# Fitting an antibody to ribosomal protein uS8

How can a binder cover greasy side chains when positive charges lie among them? This site on small ribosomal subunit protein uS8 mixes valine, leucine and isoleucine with lysine and arginine across helix, strand and loop. Hydrophobic surfaces benefit from burial, whereas charged groups are costly to remove from water.

Target sequence: MVTHSDPISDLLIRIKNAGNRSHSSTRIPHFNFGEDILKVLASEGWINGYETIGEKHPGKFLVVSLKYTISDSGDRIPLIQNLKRVSKPSRRVYLKRDEVKRVINGLGTGLISTSQGLLPDREAKKKGLGGEYVAVII

Starting antibody Fv: VH: EVQLVESGGGLVQPGGSLRLSCAASGFSILLDEIHWVRQAPGKGLEWVASILNVIGLTSYADSVKGRFTISADTSKNTAYLQMNSLRAEDTAVYYCARDGDSILPIDYFEYWGQGTLVTVSS VL: DIQMTQSPSSLSASVGDRVTITCRASQSIGDDLAWYQQKPGKAPKLLIYSASTLQSGVPSRFSGSRSGTDFTLTISSLQPEDFATYYCQQYDYPPATFGQGTKVEIK

Predicted complex (target, then binder):
């Protein structure tokens, strides 16, 4: 069984909003799947990293270090330009192994919950795994 | 400003085919799910099909499955509804629509086009 | 599919009246219900989402509420521009389904 909750959407919204405001970091209430998401974002180069602060709820947080680039016009732009939650509890989205495609020829990342855990589309495709399509990052 | 403009409606015989277009502006159809919703004359609304182009995800109402195909061309920022094997009960105004939130998968529709009429009659 | 049953199918009212339209879901849908207004020859216009949240730009005389699987759209003081057909829509479980509509006519 693959499960996820409203904290996933909250995580995505907080990252998007922090990037739009050019914050260096943002913090998110800790949850295990949230940490899995951040590990994939870090390994795919979308964020500088994350760290956990606090020992127990409600004071336990994930602190996300956001990444920026410089546009052709010289503006500071968040590396994560867009995020979309795909699967939700009331409307789950599953893809078979042969339905997993690279997002924008590898310029984006799909987050897929597989039998081997949460993977980026790149790894899920390489390993021949399908699963629940959690979100897409661009 | 978000705008959706449908085109391609008209009169067609039963068993015929028609292709509808939904030209989008003010947003990219790559990330935002585009829906087709139809309304038979004097009747209520029926969801028909949807596409999330970035991952190639399409969905169809049972009433049109196998006969209609939704697609999108990102370079033209346009979605399409190919309607084959048309029946009299497919007669309706066809709207394209988009939800209001680009991050969350929300299936209520904030943005609607003006609609295009499809009449299936011999 | 989740059936949405609206009542009444039509009603007549005068400017200034309090108008109440109900929508019942065939199963629990939580707060995943939207209300639309549609005038002749026009596309539907979103009024309310999440059962009770007003869409931006919608007058405060419109309100929505939920009791179990029963949903209510209320217009506290009917205005001339409110004569239209109203639809509810659930978005809890695919496919999205709509009520059959309620036509609000001038008395």
């Amino acid at each position: 069984m693959v499960t996820h909750s409203d904290p996933i959407s909250d995580l995505l919204i907080r990252i998007k909003n922090a990037g739009n405001r050019s914050h260096s970091s943002t913090r998110i209430p800790h949850f295990n799947f949230g940490e899995d998401i951040l590990k994939v974002l870090a390994s795919e180069g979308w964020i500088n990293g994350y760290e956990t602060i606090g020992e127990k709820h409600p004071g336990k947080f994930l602190v996300v270090s956001l990444k920026y680039t410089i546009s052709d016009s010289g503006d500071r732009i968040p590396l994560i330009q867009n995020l979309k939650r795909v699967s939700k509890p009331s409307r789950r989205v599953y893809l078979k192994r042969d339905e997993v495609k690279r997002v924008i020829n590898g310029l984006g990342t799909g987050l897929i919950s597989t039998s081997q855990g949460l993977l980026p589309d790149r790894e899920a495709k390489k390993k021949g795994l399908g699963g629940e399509y959690v979100a897409v990052i661009i | 400003e978000v705008q959706l403009v449908e085109s391609g409606g008209g009169l067609v015989q039963p068993g015929g085919s028609l292709r509808l277009s939904c030209a989008a502006s003010g947003f990219s159809i790559l990330l935002d799910e585009i829906h087709w919703v139809r309304q038979a004359p004097g009747k209520g609304l029926e969801w028909v099909a949807s596409i999330l182009n970035v991952i190639g995800l399409t969905s169809y109402a049972d009433s049109v499955k196998g006969r209609f195909t939704i697609s999108a061309d990102t370079s033209k920022n346009t979605a399409y509804l190919q309607m084959n094997s048309l029946r009299a009960e497919d007669t309706a105004v066809y709207y394209c629509a988009r939800d209001g939130d680009s991050i969350l998968p929300i299936d209520y529709f904030e943005y609607w086009g003006q609609g295009t009429l499809v009449t299936v009659s011999s | 599919d989740i059936q949405m049953t609206q009542s009444p199918s039509s009603l007549s009212a005068s400017v200034g009246d309090r108008v109440t339209i109900t929508c019942r879901a065939s199963q629990s849908i939580g707060d995943d219900l939207a209300w639309y207004q549609q005038k002749p020859g026009k596309a539907p216009k979103l009024l309310i989402y999440s059962a009770s949240t007003l869409q931006s730009g919608v007058p405060s005389r419109f309100s929505g509420s939920r009791s179990g699987t029963d949903f209510t759209l209320t217009i506290s003081s009917l205005q001339p521009e409110d004569f239209a057909t109203y639809y509810c829509q659930q978005y809890d479980y695919p496919p999205a389904t709509f009520g059959q509509g309620t036509k609000v006519e001038i008395k």

All structures and outcomes here are computed predictions, and real binding may differ. The prefixes H: and L: mark the antibody's heavy and light chains, each numbered sequentially, while target residues have no prefix. Each variant is compared with the parent sequence, the best design at that point.

## H:p.Leu31His + H:p.Ile55Tyr + H:p.Ser102Glu

Problem: What happens when each heavy-chain binding loop (CDR) receives a more polar residue?

Solution: The variant is far inferior by the score and is dropped. In the parent sequence, H:Leu31 rests on Asn82 and Ile138, H:Ile55 meets Val86 and Tyr133, and H:Ser102 grazes Leu83 and Lys84. The variant cannot be placed reliably on the target. Lost hydrophobic packing is plausible, but no single mutation can be blamed.

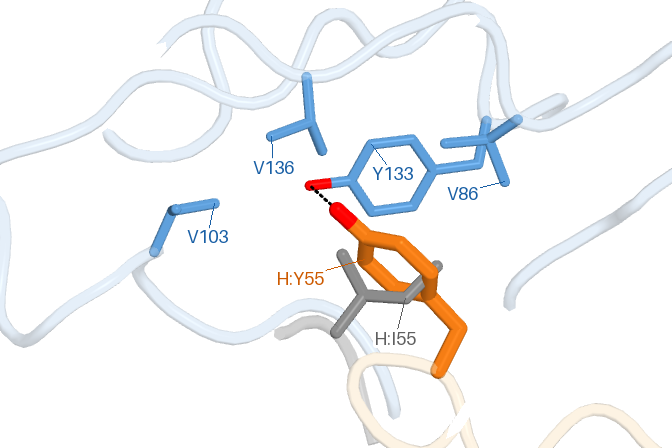
H:p.Ile55Tyr is shown with the old side chain gray, the new one orange, and target residues Val86, Val103, Tyr133 and Val136 blue. Dashes in these pictures mark polar contacts in a single prediction; only those that persist from model to model count as bonds in the text.

## H:p.Pro105Arg

Problem: How does arginine fare in place of a CDR-H3 proline?

Solution: The calculation favors it, and it joins the parent sequence. Proline lies against Arg85 and Lys88. Arginine instead lies along Lys84 and hydrogen-bonds to the Val86 backbone, keeping its own backbone bond to Lys88. The backbones of H:Ser102 and H:Leu104 gain bonds to Lys84 and Lys88, respectively. These gains seem to outweigh the nearby positive charge of Arg91 and the lost contact between H:Leu52 and Val86.

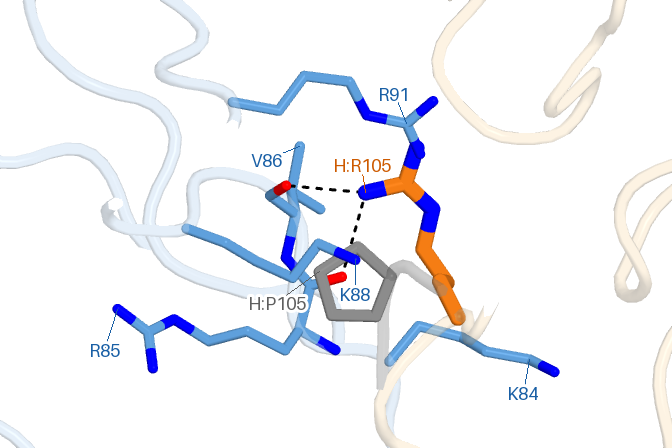
H:p.Pro105Arg appears with Lys84, Arg85, Val86, Lys88 and Arg91.

## H:p.Leu57Asn + L:p.Ser50Thr

Problem: What follows from asparagine in CDR-H2 and threonine in CDR-L2?

Solution: This pair is inferior by the score and is set aside. H:Leu57 covers Val93, which asparagine only brushes, and H:Val54 and H:Ile55 also lose packing. L:Thr50 adds just a glancing contact with Val2. A polar amide probably suits this hydrophobic patch poorly, though the mutations are not tested separately.

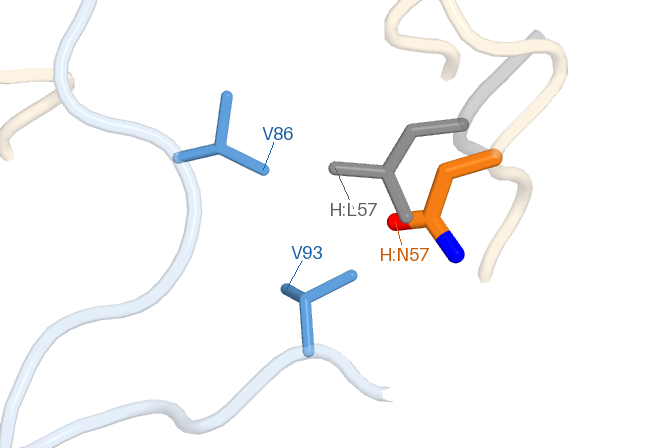
H:p.Leu57Asn is drawn beside Val86 and Val93.

## H:p.Arg105Ile + H:p.Asp107Tyr + L:p.Pro94Gln

Problem: What if CDR-H3 loses two charges while CDR-L3 gains an amide?

Solution: The calculation strongly disfavors the combination, so the parent sequence stands. H:Ile105 keeps the backbone bond to Lys88 but loses arginine's contacts with Lys84 and Val86. H:Tyr107 meets Lys88 and replaces a salt bridge to Arg91 with a hydrogen bond, while L:Gln94 touches Arg91 as proline does. Losing arginine may be the main cost, despite new hydrogen bonds elsewhere.

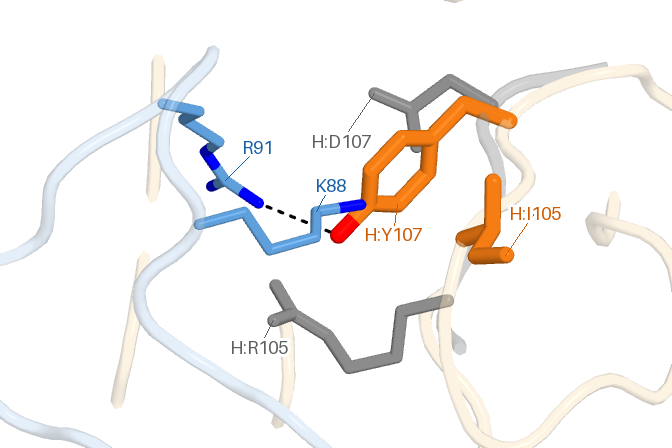
H:p.Arg105Ile + H:p.Asp107Tyr are shown near Lys88 and Arg91, with the old binder laid onto the new pose.

## H:p.Ile103Pro

Problem: How does proline compare with isoleucine in the middle of CDR-H3?

Solution: Proline is inferior by the score and is not kept here. Isoleucine nestles against helical Leu12, Ile13 and Lys16. Proline preserves the main-chain hydrogen bond with Arg85 but loses Leu12, and H:Leu104 loses its bond to Lys88. The compact ring may reach less of the helix while altering the loop.

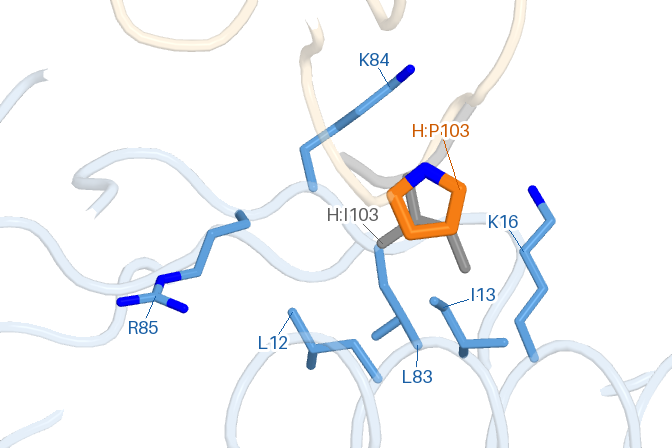
H:p.Ile103Pro appears with Leu12, Ile13, Lys16 and Leu83 through Arg85.

## H:p.Leu31Met + H:p.Leu52Phe

Problem: What comes of exchanging leucines in CDR-H1 and CDR-H2 for other hydrophobic residues?

Solution: Superior by the score, this variant becomes the parent sequence. Where H:Leu31 reaches only Ile138, methionine also covers Asn82, Leu83 and Lys84, and its backbone bonds to Lys84. H:Leu52 has no stable contact, whereas phenylalanine meets Lys84 and Val136. A flexible chain and a broad ring probably cover the strands more fully, though their separate contributions are unknown.

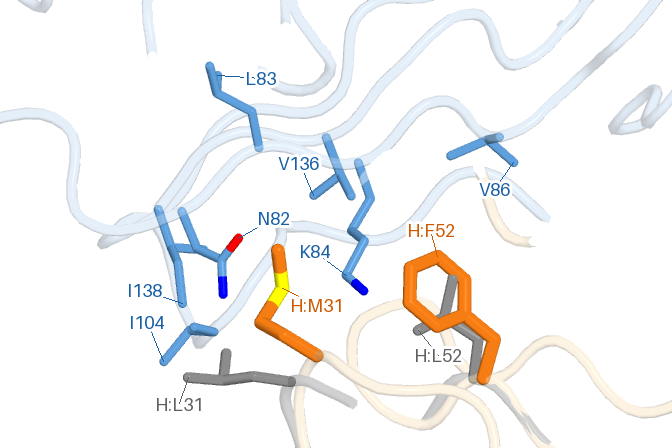
H:p.Leu31Met + H:p.Leu52Phe are drawn with residues including Asn82, Leu83, Lys84, Val136 and Ile138.

## H:p.Glu33Gln

Problem: What is the effect of turning this CDR-H1 acid into an amide?

Solution: The mutation is heavily disfavored by the calculation and is discarded. Glutamate forms a salt bridge with Arg91, while glutamine finds no lasting partner. H:Leu104 also loses Ile13, although H:Arg105 gains Val86. Removing negative charge beside a basic surface may matter, but these contacts need not be the whole explanation.

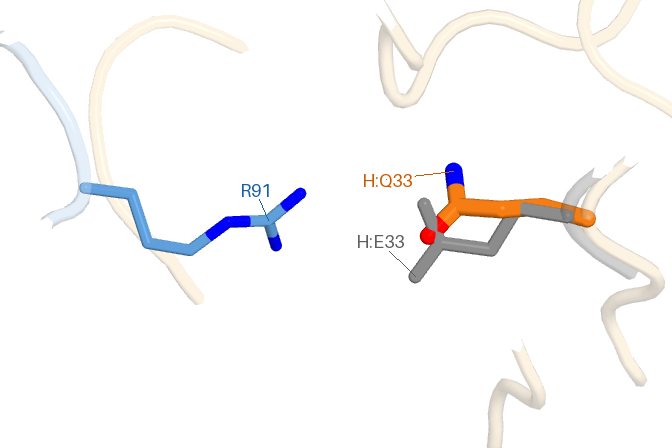
H:p.Glu33Gln is shown beside Arg91.

## H:p.Asp107Ser

Problem: How does the design respond when a CDR-H3 aspartate becomes serine?

Solution: It is about level by the score, and the parent sequence stays. Serine makes no stable contact, and both H:Asp107 and H:Glu33 lose their bridges to Arg91. That arginine is also no longer close to H:Arg105, so reduced repulsion may offset the loss.

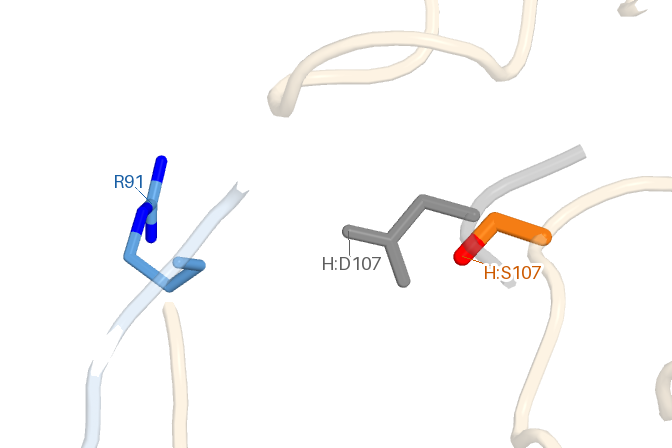
H:p.Asp107Ser appears with Arg91.

## H:p.Ile103Pro + H:p.Asp107Tyr + L:p.Pro94Val

Problem: What do proline and tyrosine in CDR-H3 do alongside valine in CDR-L3?

Solution: The calculation has no clear preference, and nothing is carried forward. H:Pro103 now keeps isoleucine's contacts and adds Leu83, while H:Asp101 pairs with Lys16. L:Val94 still touches Arg91, but H:Tyr107 is unengaged and the salt bridges to Arg91 disappear. Gains and losses may cancel.

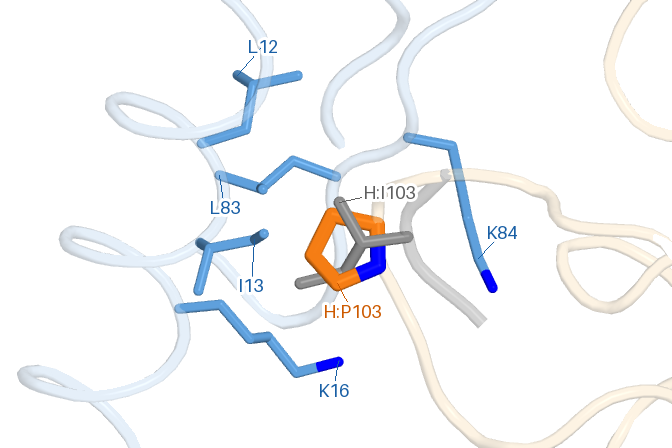
H:p.Ile103Pro is drawn with Leu12, Ile13, Lys16, Leu83 and Lys84.

## L:p.Asp92Tyr

Problem: What does an aromatic ring do in place of a CDR-L3 acid?

Solution: The variant roughly ties by the score and is not adopted. Either residue merely skims Ser90, suggesting a peripheral position. The bridge from H:Glu33 to Arg91 again vanishes without a penalty, so its loss alone cannot explain the result of H:p.Glu33Gln.

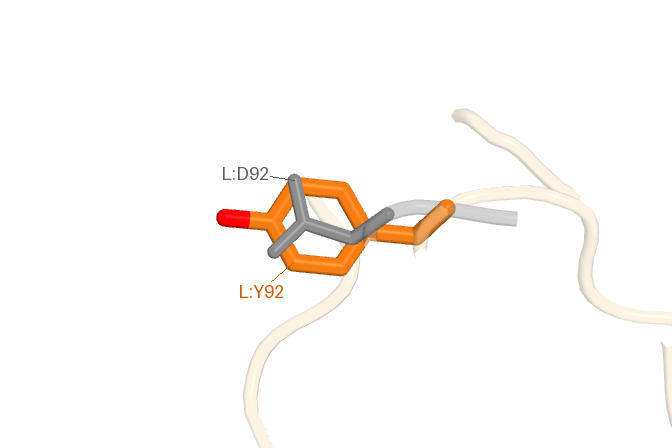
L:p.Asp92Tyr is shown with no target residue near enough to draw.

## H:p.Asp107Trp

Problem: How does bulky tryptophan fare at this CDR-H3 position?

Solution: It is neither favored nor disfavored by the calculation, and aspartate stays. Tryptophan trades the salt bridge for packing against Arg91, which gains a hydrogen bond from H:Ser59. Aromatic rings often suit arginine, but serine's similar result suggests that the position is simply tolerant.

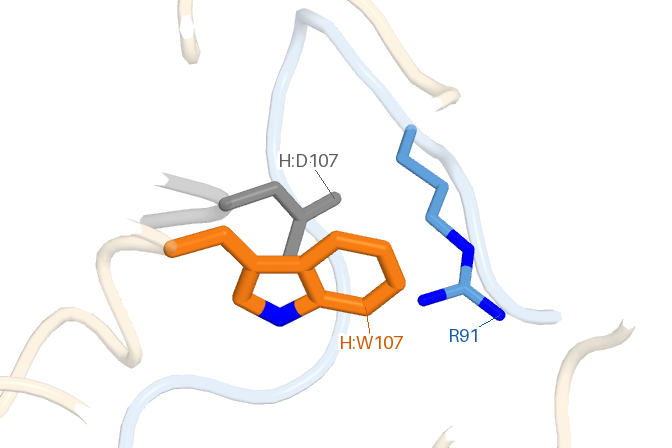
H:p.Asp107Trp appears beside Arg91.

## H:p.Asn53Pro + H:p.Gly100Ala + H:p.Ile103Pro

Problem: What results from restricting backbone freedom in CDR-H2 and CDR-H3?

Solution: The variant is favored by the calculation, and all three mutations enter the parent sequence. Heavy-chain positions 53 and 100 lack stable target contacts before and after. H:Pro103 exchanges Leu12 for Leu83 and keeps its bond with Arg85. H:Asp101 gains a salt bridge to Lys84, while Arg91 loses its bridges and bonds to H:Ser59. Since H:p.Ile103Pro alone is disfavored in an earlier parent sequence, the benefit may lie in the combined loop shape.

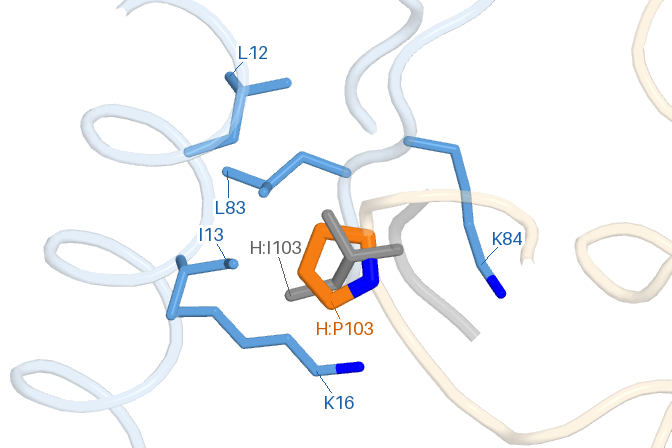
H:p.Ile103Pro is shown among Leu12, Ile13, Lys16, Leu83 and Lys84.

## L:p.Pro94Ile

Problem: What changes when isoleucine replaces this CDR-L3 proline?

Solution: The two are comparable by the score, so proline remains. Isoleucine keeps the contact with Arg91 and gives up Ser90, which apparently contributes little here.

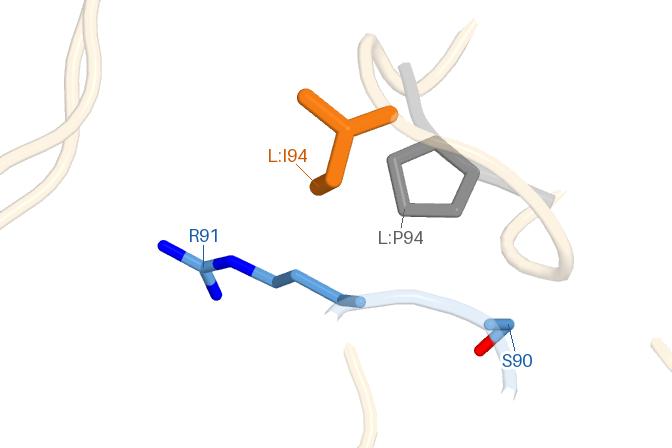
L:p.Pro94Ile is drawn with Ser90 and Arg91.

## H:p.Phe52Tyr

Problem: What does adding a hydroxyl to the CDR-H2 phenylalanine do?

Solution: Tyrosine is far inferior by the score and is rejected. Both rings contact Lys84 and Val136, but CDR-H3 suffers: H:Asp101 loses Lys84, H:Pro103 loses Leu83, and H:Arg105 loses a bond to the Arg85 backbone. H:Asp107 does regain its bridge to Arg91. The hydroxyl may be hard to accommodate without disturbing its neighbors.

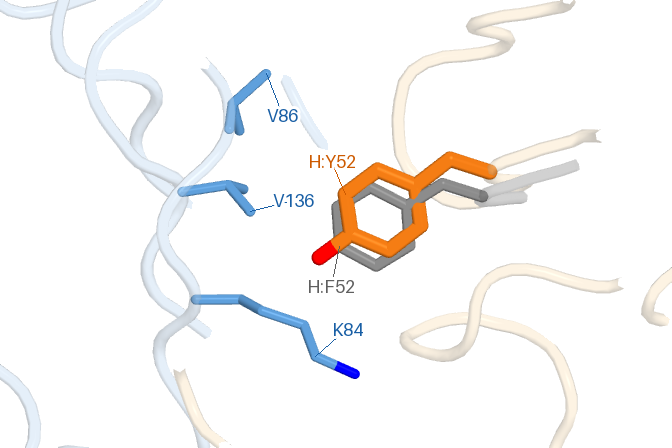
H:p.Phe52Tyr appears with Lys84, Val86 and Val136.

## H:p.Asp32Gln

Problem: How does neutral glutamine compare with aspartate in CDR-H1?

Solution: Glutamine is superior by the score and is carried forward. Aspartate forms a salt bridge with Lys84, which glutamine hardly reaches, so the contacts do not explain the gain. Possibly a second acid is costly to bury when H:Asp101 already pairs with that lysine.

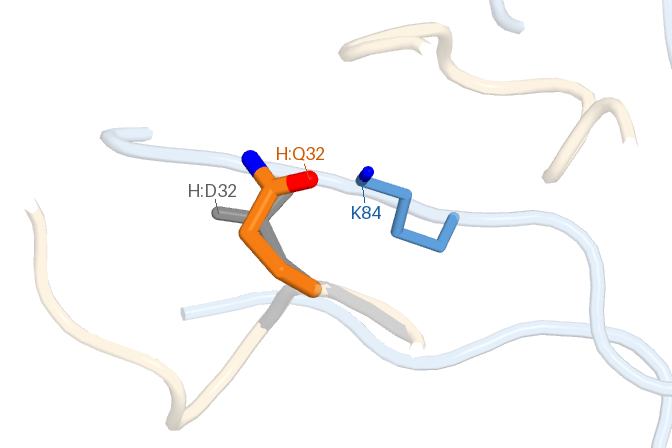
H:p.Asp32Gln is shown beside Lys84.

## H:p.Arg105Ser

Problem: What happens when serine replaces the CDR-H3 arginine?

Solution: The calculation strongly disfavors serine, and arginine is retained. Arginine lies against Lys84 and Val86 and bonds to the backbones of Arg85 and Val86. Serine keeps only the backbone bond to Lys88, and H:Met31, H:Asp101 and H:Ser102 each lose an interaction with Lys84. New salt bridges from H:Asp99 and H:Asp107 do not compensate, suggesting that arginine's reach and hydrogen bonds matter more than charge matching.

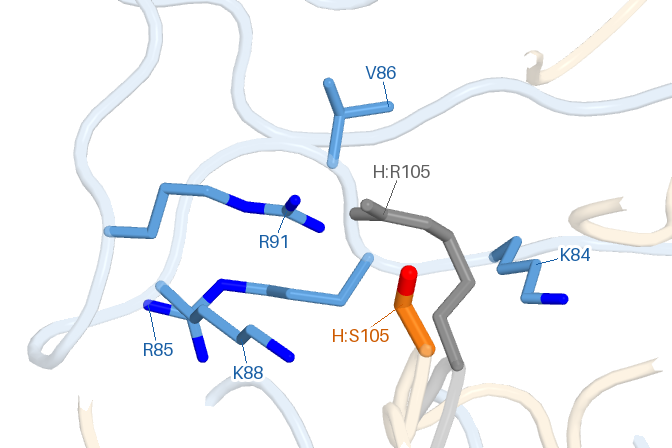
H:p.Arg105Ser is drawn with Lys84, Arg85, Val86, Lys88 and Arg91.

## The resulting design

The best design overall is far superior to the start by the score, and its interface is confidently predicted. It carries H:p.Leu31Met + H:p.Asp32Gln + H:p.Leu52Phe + H:p.Asn53Pro + H:p.Gly100Ala + H:p.Ile103Pro + H:p.Pro105Arg.

Final sequence: VH: EVQLVESGGGLVQPGGSLRLSCAASGFSILMQEIHWVRQAPGKGLEWVASIFPVIGLTSYADSVKGRFTISADTSKNTAYLQMNSLRAEDTAVYYCARDADSPLRIDYFEYWGQGTLVTVSS VL: DIQMTQSPSSLSASVGDRVTITCRASQSIGDDLAWYQQKPGKAPKLLIYSASTLQSGVPSRFSGSRSGTDFTLTISSLQPEDFATYYCQQYDYPPATFGQGTKVEIK

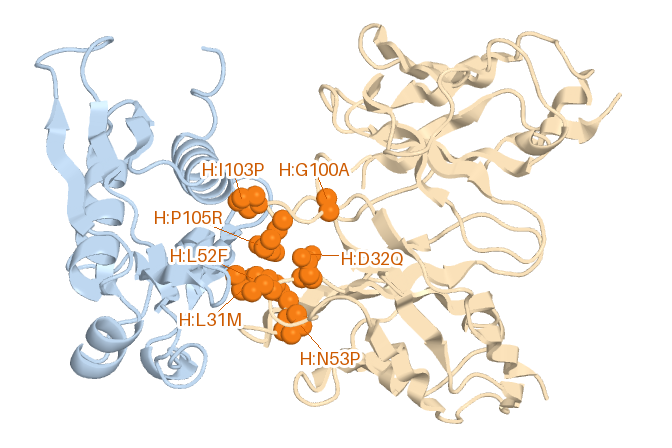
The final complex shows the target in pale blue, the binder in pale orange, and side chains that differ from the start as orange spheres.

## What this target wants

The predictions favor hydrophobic cover over the target's strands and adjoining loops: flexible H:Met31 across Asn82 to Lys84 and Ile138, aromatic H:Phe52 against Lys84 and Val136, and aliphatic H:Val54, H:Ile55 and H:Leu57 over Ile104, Val86, Tyr133 and Val93.

In CDR-H3, they favor a long hydrogen-bond donor, H:Arg105, reaching the target backbone despite nearby positive charges, with acidic H:Asp101 paired to Lys84. Nonpolar H:Pro103 and H:Leu104 cover the helix, although that proline is favored only together with H:Pro53 and H:Ala100.

The predictions argue against replacing H:Arg105, adding a hydroxyl to H:Phe52 and, less certainly, making the hydrophobic contacts polar. Acids need individual judgment: glutamine is favored in place of H:Asp32 but strongly disfavored in place of H:Glu33. H:Asp107, L:Asp92 and L:Pro94 tolerate the single mutations tried, and extra salt bridges alone are a poor guide to predicted binding.